# Substitutions in a minibinder against adenosine monophosphate-protein transferase

The target was adenosine monophosphate-protein transferase.

Target sequence: MQLIAVRIEKPEEINFILGQSHFIKTVEDLHEALVTAVPGIQFGLAFCEASGPALVRWSGTDDAMIELAKRNALALACGHSFIIFLGAGFYPVNVLKAVQAVPEVCRIFCATANPTEVIVAETEQGRGILGVIDGIKSKGVEGEEEIAARKALLRRFGYKL

Starting binder sequence: GERVRYLPLDREARERLLELAERGDLEEMKRVVREYAARLGIDDIESVDVDIKVMKSGSGREIVFITFIVRRRDEIVEIPLTYVRR

Computed backbone of the complex, before any changes:
């Protein structure tokens, strides 16, 4: 068994969602969930089929996001994994509930715009996702100044009143 | 048949190749990729080619998709680099 760190290759500002699902209708169901949840959403998604032809299946509304999804899904090549790239201005917080409600979705590994390394185990059978390194290592615990800054930032973005 | 596998760039190689891509220095990019591959134990390289695709996202931003194609006798190693042009 070999452990491999596969870096997600994407533009800095682009968010993605990485997960596992059980069935090939994932691309259709996720597409429908996303367009229903956020009108005009720009995204691309890919699903690694885990048997038979074992192809990367794909869907989406934005050609560049679709290309990102295809390339990264193939680089991972982990059976039954899916990845969704959200175009600039679209965010995981707005769609994660809809994604998780899709019946065949088993889990979400991460949803982030950070530089991310996916930890993959490879055997003679195939590849599996063990986890993710999402962004940088913790630097410390926030104090009063960092708490105040956090509260101000959330209000500037409009997430809190 | 010919095997294809994907090899990610590490942080240092990515930063170096981004600088070269912004300047359009195609031949230096190939040299850097050959060095990177060799450092990771990928030897007997017959060629390094560069495939470039530019796509416009819905936001109007141009995304550059580069694939470095490292060819060996029985294997192709593809190394991706993706960035926003602007």
């Amino acid at each position: 068994m070999q452990l491999i760190a596969v870096r997600i290759e994407k533009p800095e500002e682009i968010n993605f969602i990485l997960g596992q699902s059980h069935f090939i209708k994932t691309v259709e169901d996720l597409h429908e969930a996303l367009v229903t949840a956020v009108p005009g959403i720009q995204f691309g998604l890919a699903f690694c089929e885990a048997s038979g032809p074992a192809l990367v299946r794909w869907s989406g509304t934005d050609d560049a996001m679709i290309e990102l999804a295809k390339r990264n899904a193939l680089a991972l090549a982990c059976g039954h994994s899916f990845i969704i790239f959200l175009g600039a201005g679209f965010y995981p917080v707005n769609v994660l509930k809809a994604v998780q409600a899709v019946p065949e979705v088993c889990r979400i590994f991460c949803a982030t715009a950070n530089p991310t390394e996916v930890i993959v185990a490879e055997t003679e059978q195939g590849r599996g996702i063990l986890g993710v390194i999402d962004g940088i290592k913790s630097k410390g615990v926030e104090g009063e100044e960092e708490i105040a800054a956090r509260k101000a930032l959330l209000r500037r973005f409009g997430y809190k009143l | 048949g010919e095997r294809v596998r994907y090899l990610p760039l590490d942080r240092e190689a990515r930063e170096r190749l981004l600088e070269l891509a912004e300047r359009g220095d195609l031949e230096e990019m190939k040299r850097v990729v050959r060095e990177y591959a060799a450092r990771l134990g990928i030897d007997d390289i017959e060629s390094v080619d560069v495939d470039i695709k530019v796509m416009k996202s819905g936001s109007g931003r141009e995304i550059v998709f580069i694939t470095f194609i490292v060819r060996r006798r029985d294997e192709i190693v593809e190394i991706p680099l993706t960035y926003v042009r602007r």

All structures and outcomes described here came from computational prediction, and none was measured in an experiment.

## The binder's sheet and loops

Step 1 changed phenylalanine 65 to arginine, which was disfavored by the calculation. On the binder's third strand, Phe65 had rested against the target helix at Ala64, Glu67, Leu68 and Arg71. The arginine variant could not be placed reliably on the target. A flexible, charged side chain was probably a poor replacement for a ring covering nonpolar surface, and the starting sequence remained the working design.

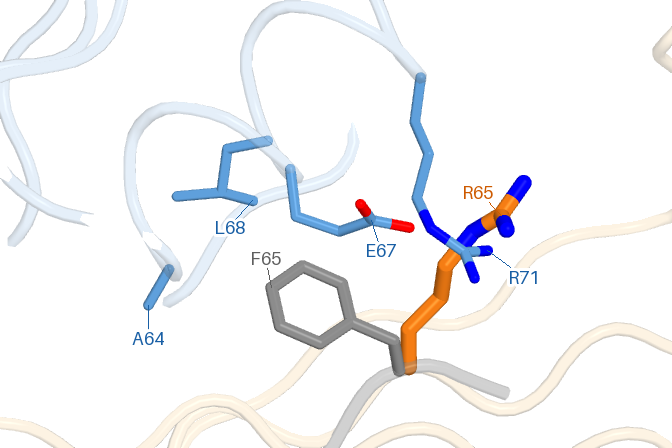
Phenylalanine 65 (gray) to arginine (orange), overlaid on the earlier pose, with target Ala64, Glu67, Leu68 and Arg71 in blue. Only one of the repeated predictions is pictured each time, with dashes for its possible hydrogen bonds; the text follows the consensus of the predictions, so the two can differ.

In step 2, glycine 58 to proline was expected to give a weaker binder. The backbone of this loop glycine had formed a hydrogen bond with target Asp62, and the variant had no well-defined binding position. Proline lacks a backbone amide hydrogen and restricts how a loop can turn, either of which could have disrupted that bond.

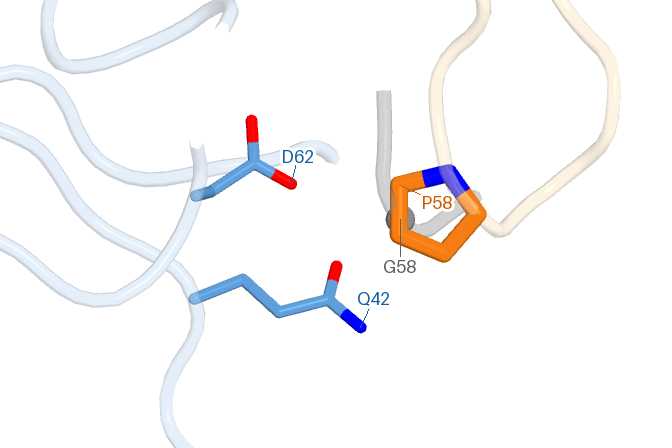
Glycine 58 to proline, overlaid on the earlier pose, with target Gln42 and Asp62.

The calculation disfavored step 3, proline 8 to lysine. This loop position had grazed target Ala5, Val6 and Arg7, and lysine made similarly faint contact with Val6 and Ala75. Elsewhere, binder Tyr6 lost contact with target Ala75, binder Met55 lost target Glu67, and binder Gly58 no longer bonded to target Asp62. The cost may therefore have come from a shift in how the binder sat.

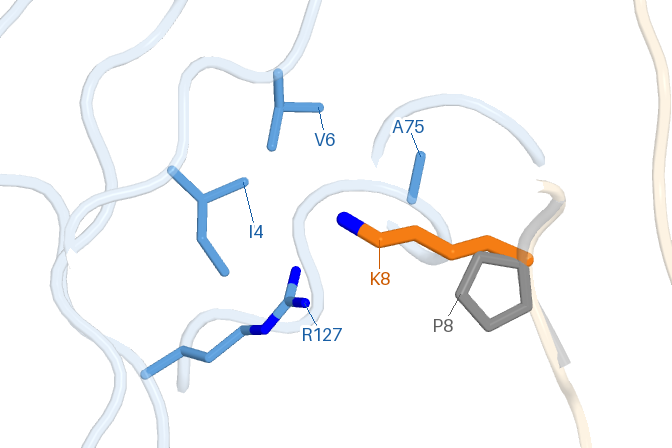
Proline 8 to lysine, with the earlier binder overlaid on the new pose near target Ile4, Val6, Ala75 and Arg127.

Step 4, serine 57 to histidine, produced what was expected to be a weaker binder. At the end of the second strand, serine had only brushed target Asp62 and Ala64. Histidine reached further, hydrogen bonding to target Asp62 and the Ala88 backbone and lying against Met65 and Gly87, while binder Arg14 gained contact with target Arg7. However, the backbone bond from binder Gly58 to target Asp62 disappeared, and the added contacts apparently did not compensate.

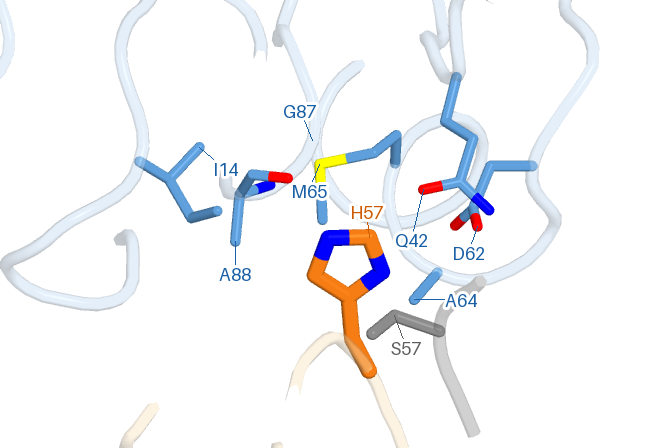
Serine 57 to histidine, with target residues including Asp62, Ala64, Met65, Gly87 and Ala88.

Step 5 combined arginine 14 to valine, methionine 55 to glutamine and isoleucine 66 to asparagine, and was strongly disfavored by the calculation. Arg14, in the binder's first helix, had formed a salt bridge with target Glu9. Binder Met55 had lain along target Asp63, Ala64 and Glu67, while binder Ile66 had scarcely reached target Arg71. No dependable arrangement emerged for the variant. Losing the charge pair or making two nonpolar strand positions polar could have hurt, but the effects could not be separated.

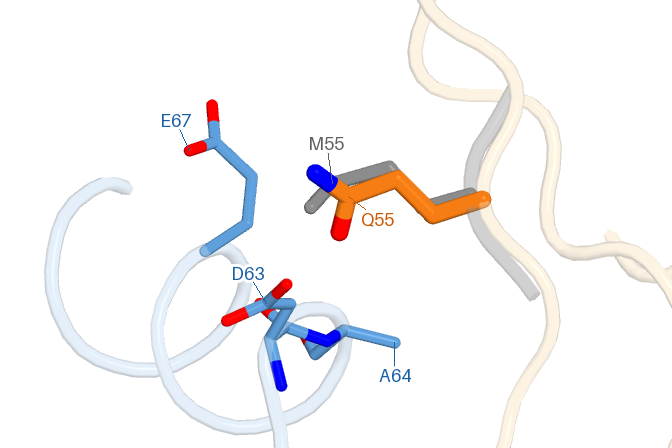
Methionine 55 to glutamine, with target Asp63, Ala64 and Glu67.

With phenylalanine 65 to aspartate, in step 6, the design was expected to be a much weaker binder. Its placement on the target was again uncertain. Aspartate would cover little of the surface around target Ala64 and Leu68 and would bring a negative charge near Glu67. Since both charges had now fared poorly at binder position 65, the large nonpolar ring was probably what mattered.

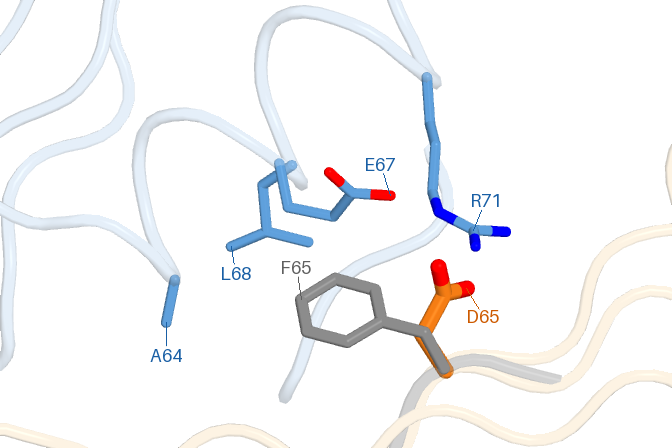
Phenylalanine 65 to aspartate, overlaid on the earlier pose, with target Ala64, Glu67, Leu68 and Arg71.

Serine 57 to alanine, step 7, was favored by the calculation and entered the working design. Alanine made the same glancing contacts with target Asp62 and Ala64 as serine had, so the contacts did not explain the gain. Possibly the site suited a small residue with no hydroxyl needing a partner.

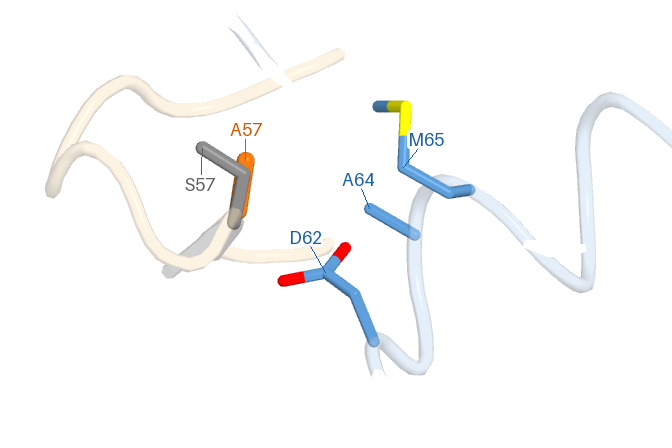
Serine 57 to alanine, with target Asp62, Ala64 and Met65.

## The strands facing the target's Glu9 loop and Glu67 helix

Step 8 changed threonine 82 to serine; the variant was expected to be a stronger binder and became the working design. On the fourth strand, threonine had leaned on target Glu9, Lys10 and Pro11 and made a backbone hydrogen bond to Glu9. Serine gave up the packing but kept that bond and added another to Glu9 through its side chain. Binder Arg14 also gained a hydrogen bond to the target Lys10 backbone, and the backbone of binder Leu81 gained one to target Arg71. Removing a methyl group may have let these polar groups align better.

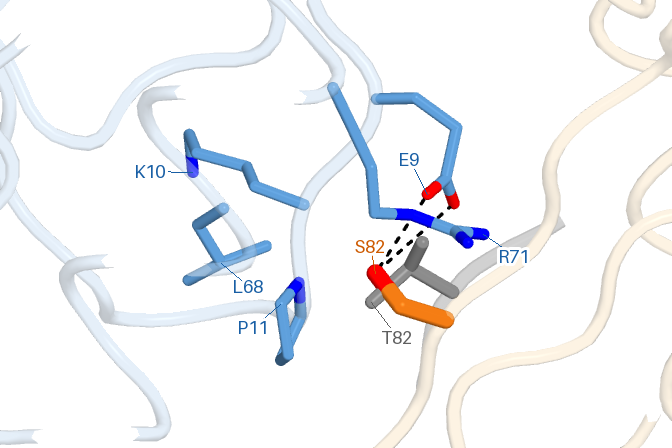
Threonine 82 to serine, with target Glu9, Lys10, Pro11, Leu68 and Arg71.

Step 9 introduced lysine 53 to serine, methionine 55 to leucine and serine 82 to valine, a set that the calculation disfavored. The binder sat differently on the target. The salt bridge from binder Lys53 to target Glu67 was gone, as was the packing of binder Met55 along the target helix, and both replacements only skimmed target Arg71. Binder Val82 pressed against target Lys10 and Pro11 without the hydrogen bonds to Glu9. No single substitution could be blamed.

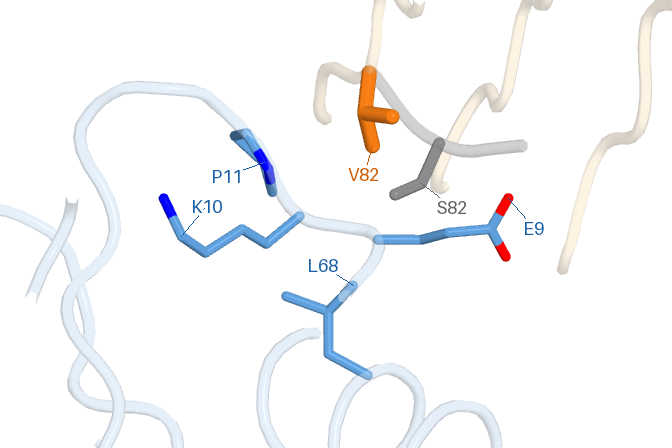
Serine 82 to valine, with target Glu9, Lys10, Pro11 and Leu68.

Tyrosine 6 to histidine, lysine 53 to arginine and alanine 57 to valine made up step 10, and a much weaker binder was expected. Binder position 6, on the first strand, moved from target Ala75 to Arg7, where histidine packed and formed a hydrogen bond. Binder Arg53 paired with target Glu9 in place of Glu67, and binder Val57 met target Asp63 and Glu67. Meanwhile, binder Met55 lost target Asp63 and binder Gly58 lost its bond to target Asp62. The exchange of partners suggested that the sheet had slipped.

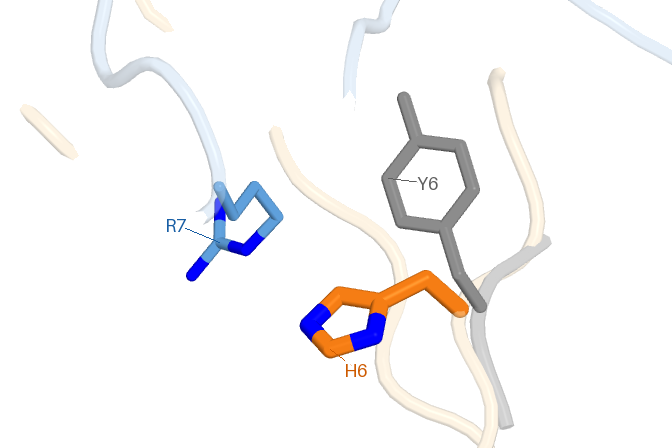
Tyrosine 6 to histidine, with the earlier binder overlaid on the new pose near target Arg7.

Step 11 brought together methionine 55 to tyrosine, isoleucine 66 to glutamine and leucine 81 to histidine, and was heavily disfavored by the calculation. Binder Tyr55 still touched target Asp63 and Ala64 but no longer lay against Glu67. Binder Gln66 retained a backbone hydrogen bond to target Arg71, whereas binder His81 lost its own, and binder Val84 gained contact with target Glu13. These modest changes did not fully explain so large a drop. Replacing two nonpolar strand residues with polar ones may also have unsettled the binder's fold.

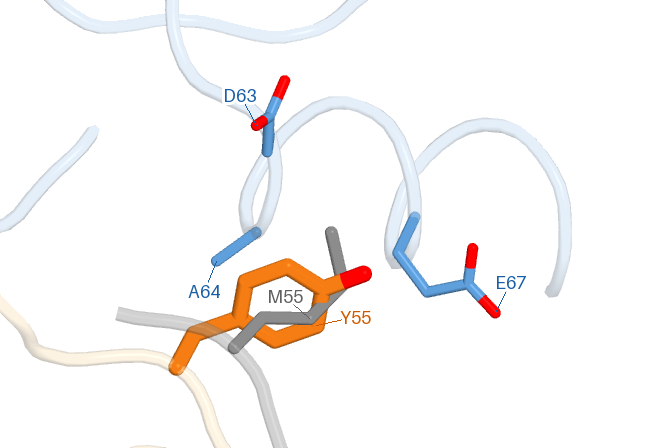
Methionine 55 to tyrosine, with target Asp63, Ala64 and Glu67.

In step 12, alanine 57 to leucine was expected to make a far weaker binder. Leucine made only marginal contact with target Ala64 and Met65. Binder Pro8 gained contact with target Val6, but the bond between binder Gly58 and target Asp62 was lost, as it had been in the variants carrying histidine or valine at position 57. A larger side chain here probably displaced the adjoining loop.

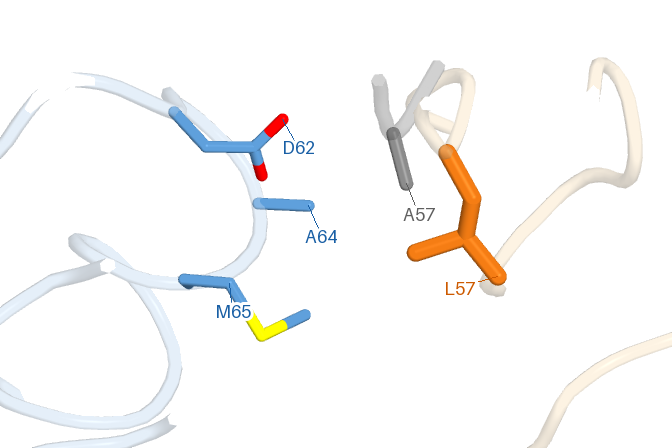
Alanine 57 to leucine, with target Asp62, Ala64 and Met65.

## The binder's N-terminal segment and the interface edges

The calculation disfavored step 13, which comprised leucine 9 to isoleucine, lysine 53 to glutamate and serine 59 to proline. Binder Ile9, like the leucine before it, hardly reached target Arg7. Neither Glu53 nor Pro59 of the binder held a consistent contact, so the salt bridge to target Glu67 was lost, and binder Gly58 again let go of target Asp62. New contacts joined binder Pro8 to target Val6, and binder Val84 and Arg86 to target Glu13. Charge repulsion at position 53 or a stiffened loop at 59 may have outweighed them.

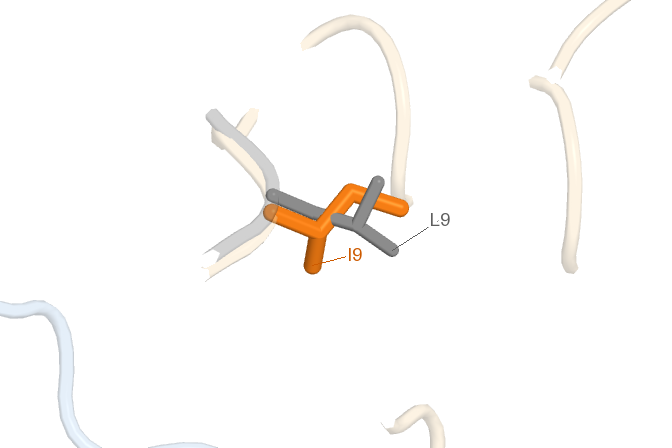
Leucine 9 to isoleucine, with no target residue near enough to be drawn.

Step 14 comprised proline 8 to serine, arginine 11 to methionine and valine 84 to alanine; it was favored by the calculation, and all three entered the working design. Binder positions 8, 9 and 11 had previously only grazed Arg7, on a target strand. Now binder Ser8 lay against that arginine and hydrogen bonded to its backbone, binder Leu9 added a backbone bond to it, and binder Met11 rested on it. Binder Ala84 preserved the contact with target Pro11, and binder Arg14 gained packing against target Glu9.

Two hydrogen bonds from step 8 were lost, those from binder Leu81 to target Arg71 and from the binder Ser82 side chain to target Glu9. A more flexible loop and the removal of a positive charge near target Arg7 were plausible reasons for the net gain, although none of the substitutions was tested alone.

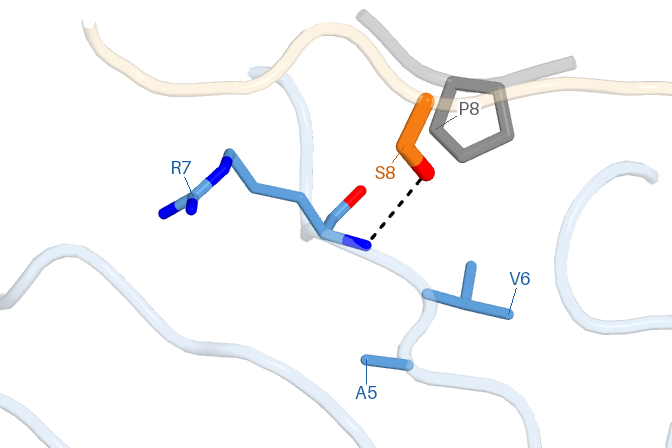
Proline 8 to serine, with target Ala5, Val6 and Arg7.

Tyrosine 6 to phenylalanine, step 15, was neither favored nor disfavored by the calculation, and the working design kept tyrosine. Both rings lay against target Leu74 and Ala75, suggesting that the hydroxyl contributed little at this nonpolar patch.

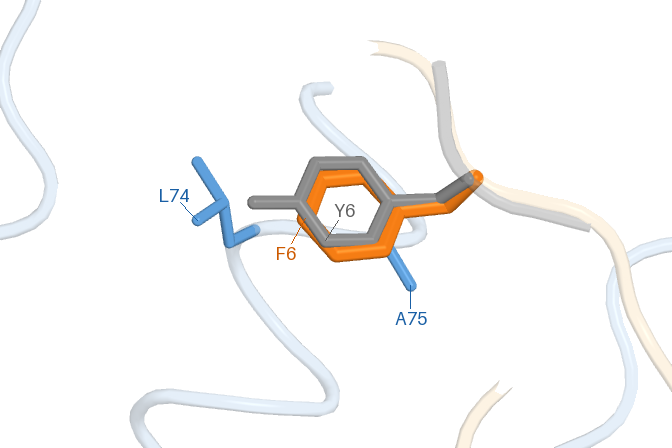
Tyrosine 6 to phenylalanine, with target Leu74 and Ala75.

## The whole interface

The best design was that of step 14, which was expected to be a much stronger binder than the starting sequence and had a confidently predicted interface. It carried proline 8 to serine, arginine 11 to methionine, serine 57 to alanine, threonine 82 to serine and valine 84 to alanine.

Final binder sequence: GERVRYLSLDMEARERLLELAERGDLEEMKRVVREYAARLGIDDIESVDVDIKVMKAGSGREIVFITFIVRRRDEIVEIPLSYARR

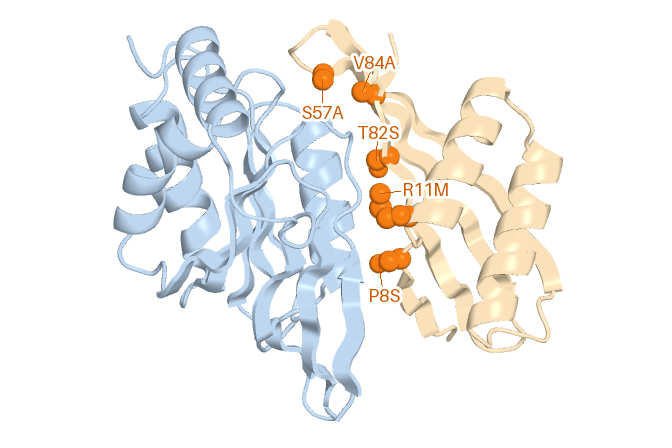
The final complex, with the target in pale blue, the binder in pale orange and the side chains that differ from the start as orange spheres.

Along the target helix, the predictions favored nonpolar cover from the binder: Phe65 over target Ala64 and Leu68, Met55 beside it, and a tyrosine or phenylalanine at position 6 against target Leu74 and Ala75. Binder Lys53 and Arg14 supplied positive partners for target Glu67 and Glu9, although they, like Met55, were changed only in combinations. Near target Asp62, the preference was for a small alanine at binder position 57, followed by a glycine whose backbone could bond to the aspartate.

Along target Arg7 to Pro11, the predictions favored hydrogen bonds involving the backbone, with serine at binder position 82 and, as a group, Ser8, Met11 and Ala84. They disfavored a charge at binder position 65, bulk at 57, proline at 58 and lysine at 8, as well as combinations that removed the salt bridges or made nonpolar strand positions polar. Extra contacts elsewhere never rescued a variant that had lost the bond from binder Gly58 to target Asp62.